Engineer: The target is CyaY, a frataxin-like iron-binding protein from Dysgonomonas, or possibly one domain of it, and the design is an 89-residue minibinder.

Target sequence: MNICTNIAVVSSTDKKIVESILQDIDENFECYTDIETNNNVCELEFSSRGQFSENIMSEITGKHQGNNLYMQVLTYDLSDELVEYHIYENGRWVDKLAEKYQYKR

Starting binder sequence: KQGADLSPEELAARRAQAEQVRAIKEAIRARHPDLGPPGALSRRPLRIVEYDPARGVLVVFEDRAYRVPAEDVEALSDEELMAILREQQ

What is the site like?

Analyst: It spans several target strands and nearby loops and helices, including the C-terminal tail, and mixes hydrophobic, polar and charged side chains. Every structure and binding effect we discuss is computed, with nothing measured.

Engineer: Each variant builds on the best design so far, which I'll call the parent sequence. Is binding impaired by P38E+A65I?

Analyst: No, predicted binding is about the same. A binder loop gains an acid and the third strand a larger hydrophobic side chain, but neither parent nor variant has a reliable placement on the target, so there are no contacts to compare. The parent stays.

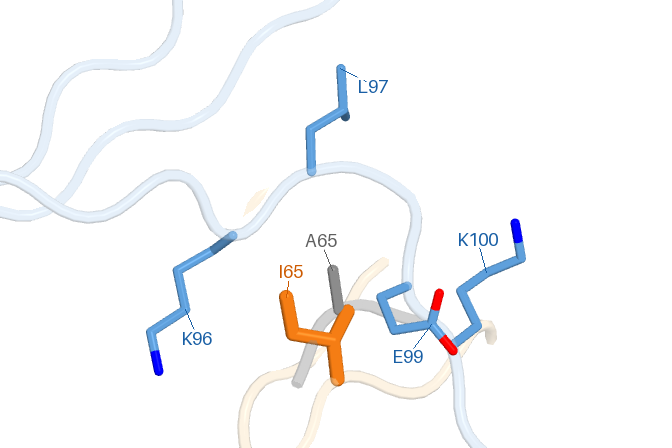
A65I, with the old binder overlaid on the new pose near target Lys96, Leu97, Glu99 and Lys100; close-ups show old side chains in gray, new ones in orange and target residues in blue. The close-ups each come from a single predicted structure, whose polar contacts are dashed; some don't hold up in repeat predictions, and the text doesn't count them.

Engineer: Is A4T+R43Q+Y66F harmful or helpful to the complex?

Analyst: Neither; it is predicted to be roughly neutral. Binder loops gain a hydroxyl at position 4 and lose a positive charge at 43, while the third strand loses a hydroxyl at 66. The pose remains uncertain, and these substitutions are dropped.

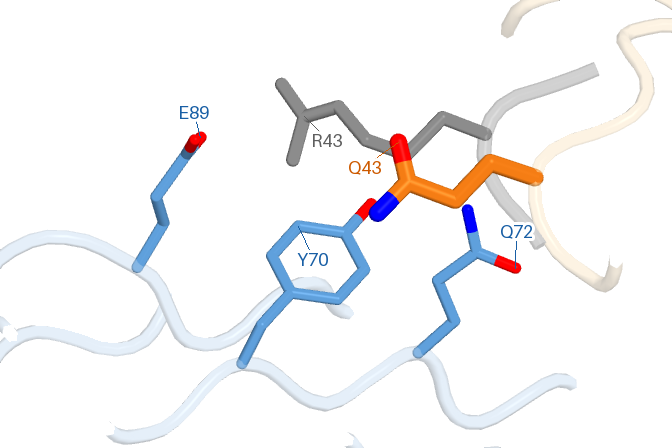
R43Q near target Tyr70, Gln72 and Glu89.

Engineer: Suppose I say K1R+A40V+D63N would impair recognition of the target. True?

Analyst: Not true; modelled recognition stays steady. These are modest loop changes that keep a positive charge, add a little bulk and neutralize an acid. The binder still has no settled position, and the parent is retained.

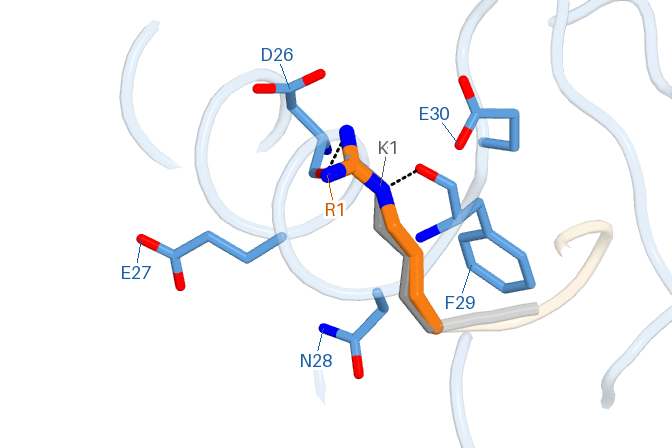
K1R beside target Asp26, Glu27, Asn28, Phe29 and Glu30.

Engineer: Classify the effect of D5N+R47Q+D72S on binding as increased, decreased or unchanged.

Analyst: Essentially unchanged, by prediction. Charges disappear from the binder's N-terminal loop, first strand and second helix without a dependable pose emerging. None of this is kept.

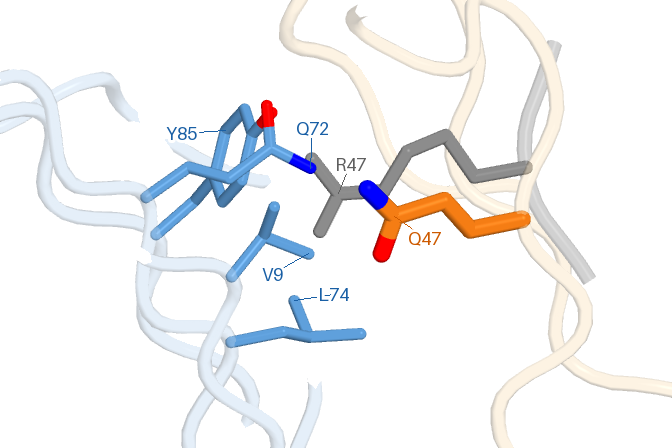
R47Q near target Val9, Gln72, Leu74 and Tyr85.

Engineer: Is I48L harmful or helpful?

Analyst: Neither, going by the prediction. Leucine is an isomer of isoleucine, so the binder's first strand changes only in side-chain shape. Docking is still unresolved, and Ile48 stays.

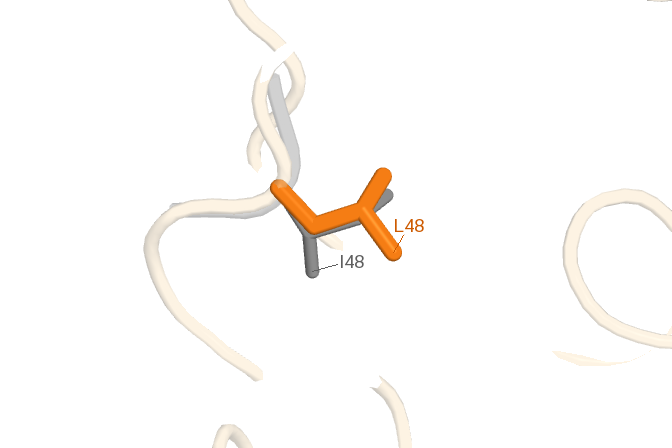
I48L, with no target residue close enough to be drawn.

Engineer: Can you tell me whether L11H+V49R damages the interface?

Analyst: Yes, binding is predicted to suffer. Hydrophobic residues in the binder's first helix and the loop after its first strand become polar or charged. With no trustworthy pose on either side, contacts can't explain the decline. The variant is discarded.

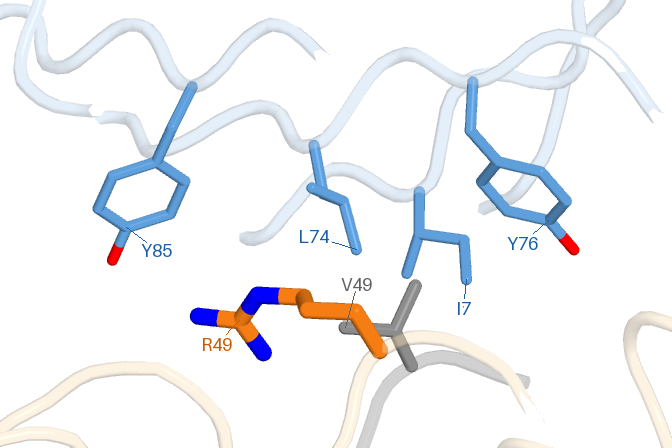
V49R near target Ile7, Leu74, Tyr76 and Tyr85.

Engineer: Is binding impaired by Q2F+G3F?

Analyst: Yes, it is predicted to be impaired. Aromatic rings replace a polar side chain and a flexible glycine in the binder's N-terminal loop. Neither design docks convincingly, so the cause is unclear, and the starting sequence remains the parent.

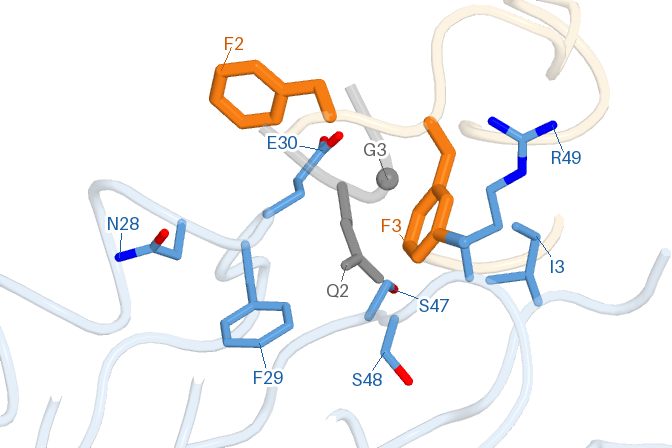
Q2F+G3F near target Ile3, Asn28, Phe29, Glu30, Ser47, Ser48 and Arg49.

Engineer: Is E26R+V49P harmful or helpful to the complex?

Analyst: Helpful, the prediction says, and a defined pose now appears. Arg26, in the binder's first helix, forms a salt bridge with target Glu36, which the old glutamate would tend to repel. Binder Pro49 rests against target Leu74. Proline is nonpolar and stiffens a loop, which may suit that spot better than the earlier arginine, though neither was tried alone. The credit belongs to the pair, and this becomes the parent sequence.

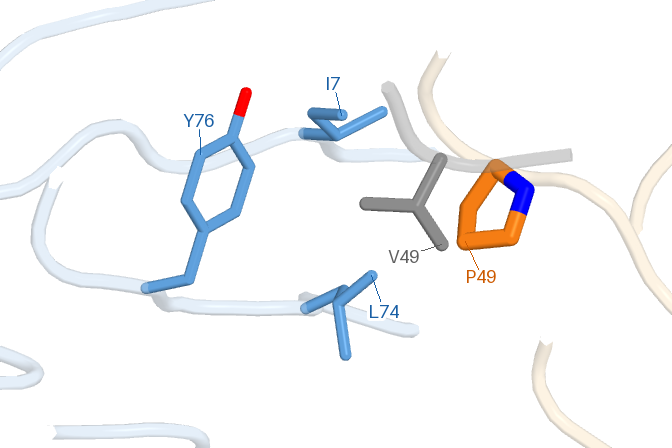
V49P beside target Ile7, Leu74 and Tyr76.

Engineer: Suppose I say A65I alone would impair recognition. True?

Analyst: Not true; predicted recognition improves. Ala65, in the binder's third strand, already makes backbone hydrogen bonds with target Glu99 and Tyr101. Isoleucine keeps them and adds packing against target Val83 and Ala98. Its branched side chain favors strands and probably fills space that alanine leaves empty.

Elsewhere, binder Gln17 meets target Tyr76, binder Val21 meets target Ile7, and binder Pro38 gains a backbone hydrogen bond to target Gln72. A65I showed no benefit alongside P38E earlier, perhaps because there was no stable pose to reinforce. This time it is carried forward.

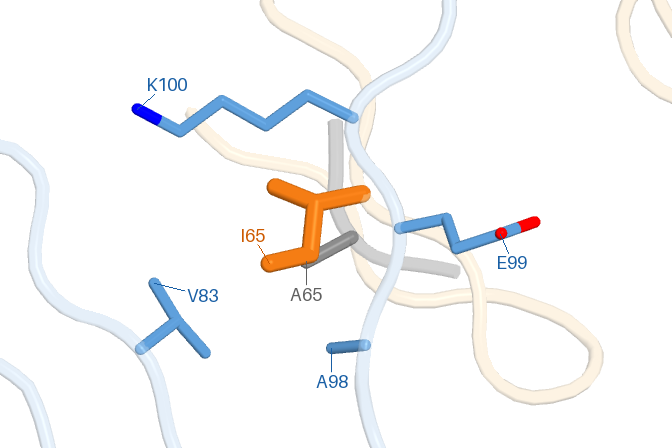
A65I with target Val83, Ala98, Glu99 and Lys100.

Engineer: How would you classify the effect of E19R+P38E+L41I on binding?

Analyst: Greatly increased, as modelled. In the binder's first helix, Glu19 only grazes target Thr33, whereas Arg19 lies against it. Loop residue Leu41 has no consistent partner, but Ile41 packs against target Gln72 and Tyr85. Binder Arg26 also gains a salt bridge with target Glu43.

Binder position 38 gives something up. The proline contacts target Val9 and Tyr70 and hydrogen-bonds to Gln72, while the glutamate merely brushes Tyr70 and Gln72. Better packing at 41 and a more positive helix near target acids plausibly outweigh that, but the contributions can't be separated. All three enter the parent sequence.

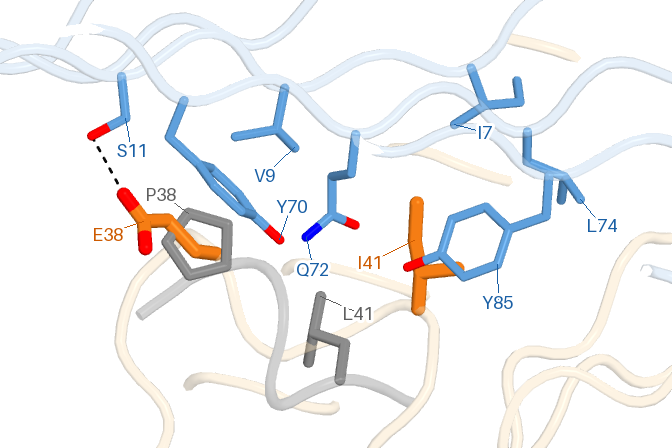
P38E+L41I near target Ile7, Val9, Ser11, Tyr70, Gln72, Leu74 and Tyr85.

Engineer: Is D63L harmful or helpful?

Analyst: Probably harmful, though the prediction leaves some doubt. Binder loop residue Asp63 lightly touches target Tyr85, Lys96, Leu97 and Ala98. Leu63 makes a backbone hydrogen bond with target Glu99, and binder Glu38 picks up target Ile87.

However, binder Lys1 loses its salt bridge with target Glu30, binder Gln2 its backbone hydrogen bond to target Ser47, and binder Ile84 its packing with target Arg105. The local gain may come at the cost of fit at both ends of the binder. Asp63 is retained.

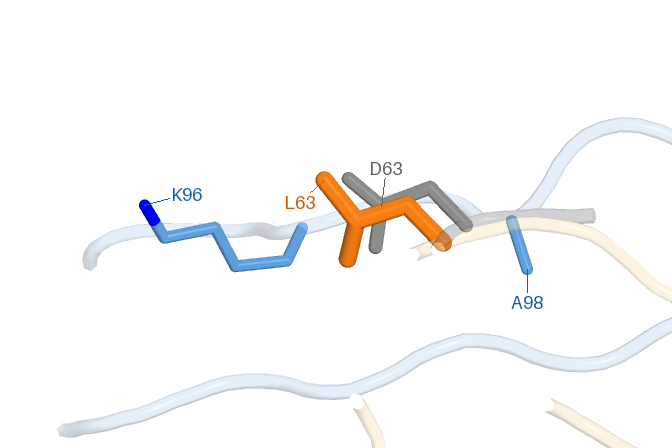
D63L near target Lys96 and Ala98, with the old binder overlaid on the new pose.

Engineer: Could you tell me whether S42G+L58K+P69I damages the interface?

Analyst: Yes, predicted binding suffers badly. In the binder's second strand, Leu58 packs against target Leu78, while the charged Lys58 lies against Tyr101 instead. In the binder's loops, Pro69 rests on target Tyr103 but Ile69 finds no lasting contact, and Gly42 loses the serine's faint touch on target Tyr85.

The pose moves, too. Binder Gln2 and Gln17 lose hydrogen bonds to target Ser47 and Tyr76, respectively, and binder Ala18 leaves target Tyr32. Losing hydrophobic anchors is a plausible cause, although no single substitution can be blamed. The parent stands.

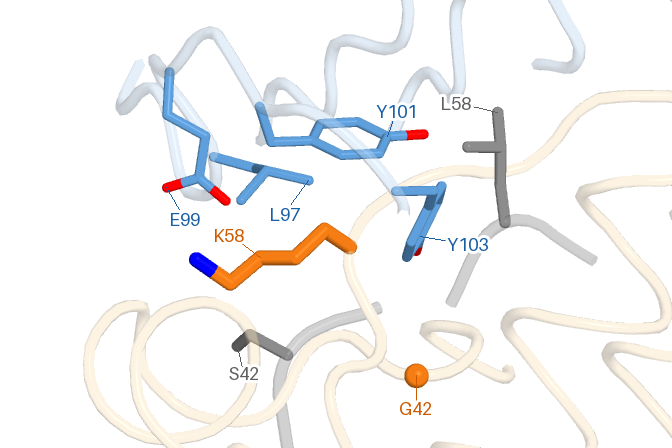
L58K+S42G, with the old binder overlaid on the new pose and target Leu97, Glu99, Tyr101 and Tyr103 drawn.

Engineer: Is binding impaired by L6S+R15F?

Analyst: Yes, severely, according to the prediction. Leu6, in the binder's N-terminal loop, covers target Ile3. Arg15, in its first helix, lies along target Tyr32 and hydrogen-bonds to that residue's backbone. Serine offers little hydrophobic surface, and a phenylalanine side chain cannot donate that bond. Either loss could explain why the variant no longer has a reliable pose. Both are dropped.

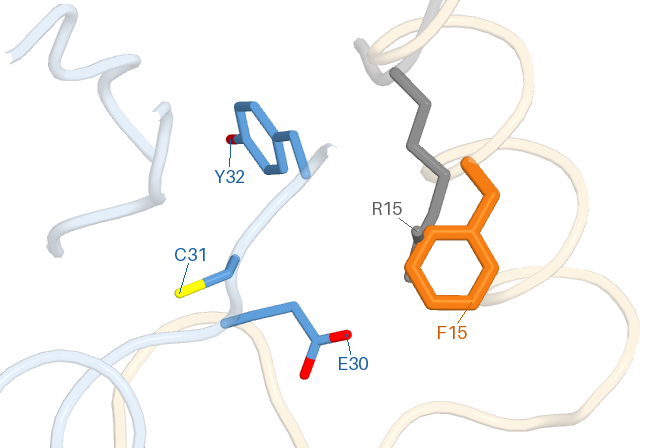
R15F near target Glu30, Cys31 and Tyr32, with the variant overlaid on the earlier design's pose.

Engineer: Is R14N+A18I+R67L harmful or helpful to the complex?

Analyst: Very harmful, as computed, and again the pose becomes uncertain. In the parent's first helix, Arg14 hydrogen-bonds to the backbone of target Ile3 and packs against Ile3 and Tyr32, while Ala18 nestles against target Tyr32 and Glu45. Asparagine may be too short for the first role and isoleucine too bulky for the second. Arg67, in the binder's third strand, only skims target Leu78 and Tyr103, so it is a less obvious suspect but can't be cleared. The variant is set aside.

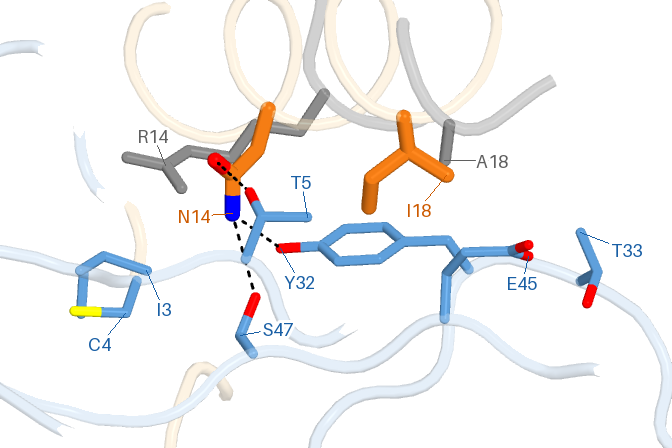
R14N+A18I near target Ile3, Cys4, Thr5, Tyr32, Thr33, Glu45 and Ser47.

Engineer: Suppose I say S42A would impair recognition. True?

Analyst: Not true; predicted recognition holds about level. Serine and alanine in this binder loop both make only glancing contact with target Tyr85, so the hydroxyl seems dispensable. Binder Glu38 gains packing with target Ile87, while binder Arg22 and Arg26 lose their salt bridges with target Glu36, apparently at little net cost. Ser42 stays.

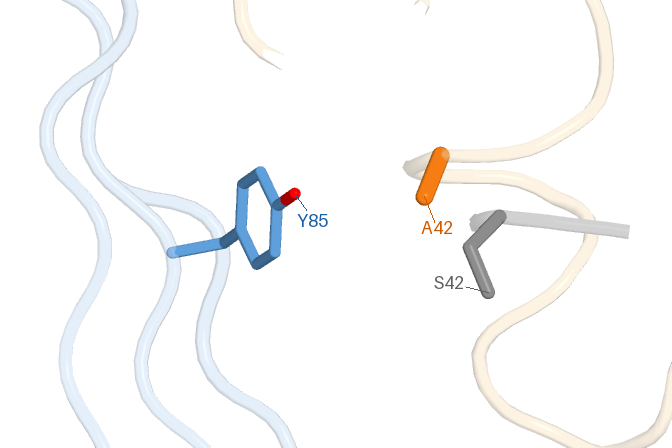
S42A beside target Tyr85.

Engineer: Is binding increased, decreased or unchanged by I41T?

Analyst: Sharply decreased, in the prediction. Binder Ile41 packs against both Gln72 and Tyr85 of the target. Threonine is similarly branched but smaller and more polar, and keeps only Tyr85. The salt bridge from binder Arg26 to target Glu43 also goes. Since this substitution comes alone, it shows that position 41 matters. Leucine makes no steady contact there either, so shape probably counts along with hydrophobicity. Ile41 is kept.

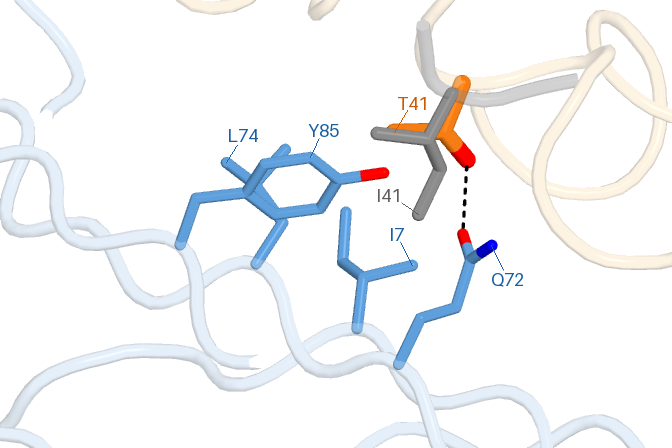
I41T near target Ile7, Gln72, Leu74 and Tyr85.

Engineer: Which design is best overall?

Analyst: The one carrying E19R+E26R+P38E+L41I+V49P+A65I. It is predicted to bind far better than the start, with a confidently modelled interface.

Final binder sequence: KQGADLSPEELAARRAQARQVRAIKRAIRARHPDLGPEGAISRRPLRIPEYDPARGVLVVFEDRIYRVPAEDVEALSDEELMAILREQQ

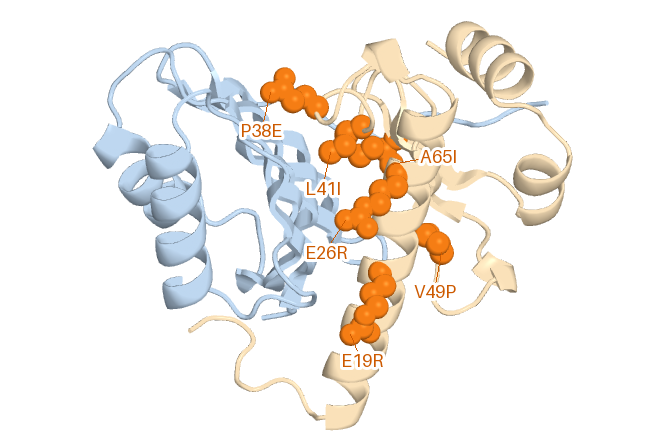
The whole final complex, with the target in pale blue, the binder in pale orange and side chains that differ from the start as orange spheres.

Engineer: So what does this target want from a binder?

Analyst: The predictions favor branched hydrophobic side chains at binder positions 41 and 65, the first against target Gln72 and Tyr85, the second against target Val83 and Ala98 beside the backbone pairing with Glu99 and Tyr101. Those positions have the most direct evidence.

They also favor a positively charged first helix, with binder Arg22, Arg26 and Arg29 facing the target's acidic Glu36, Glu43 and Glu45. Binder Leu6, Arg14, Arg15 and a small Ala18 fit around target Ile3 and Tyr32, while binder Leu58 and Pro69 supply nonpolar contact with target Leu78 and Tyr103. At the binder's N-terminus, Lys1 and Gln2 offer a positive charge and hydrogen bonds near target Glu30 and Ser47.

The predictions argue against threonine at binder position 41 and, less firmly, leucine at 63. From grouped substitutions, they also discourage aromatic rings at 2 and 3, shortening Arg14, adding bulk at 15 or 18, and making Leu6 or Leu58 polar.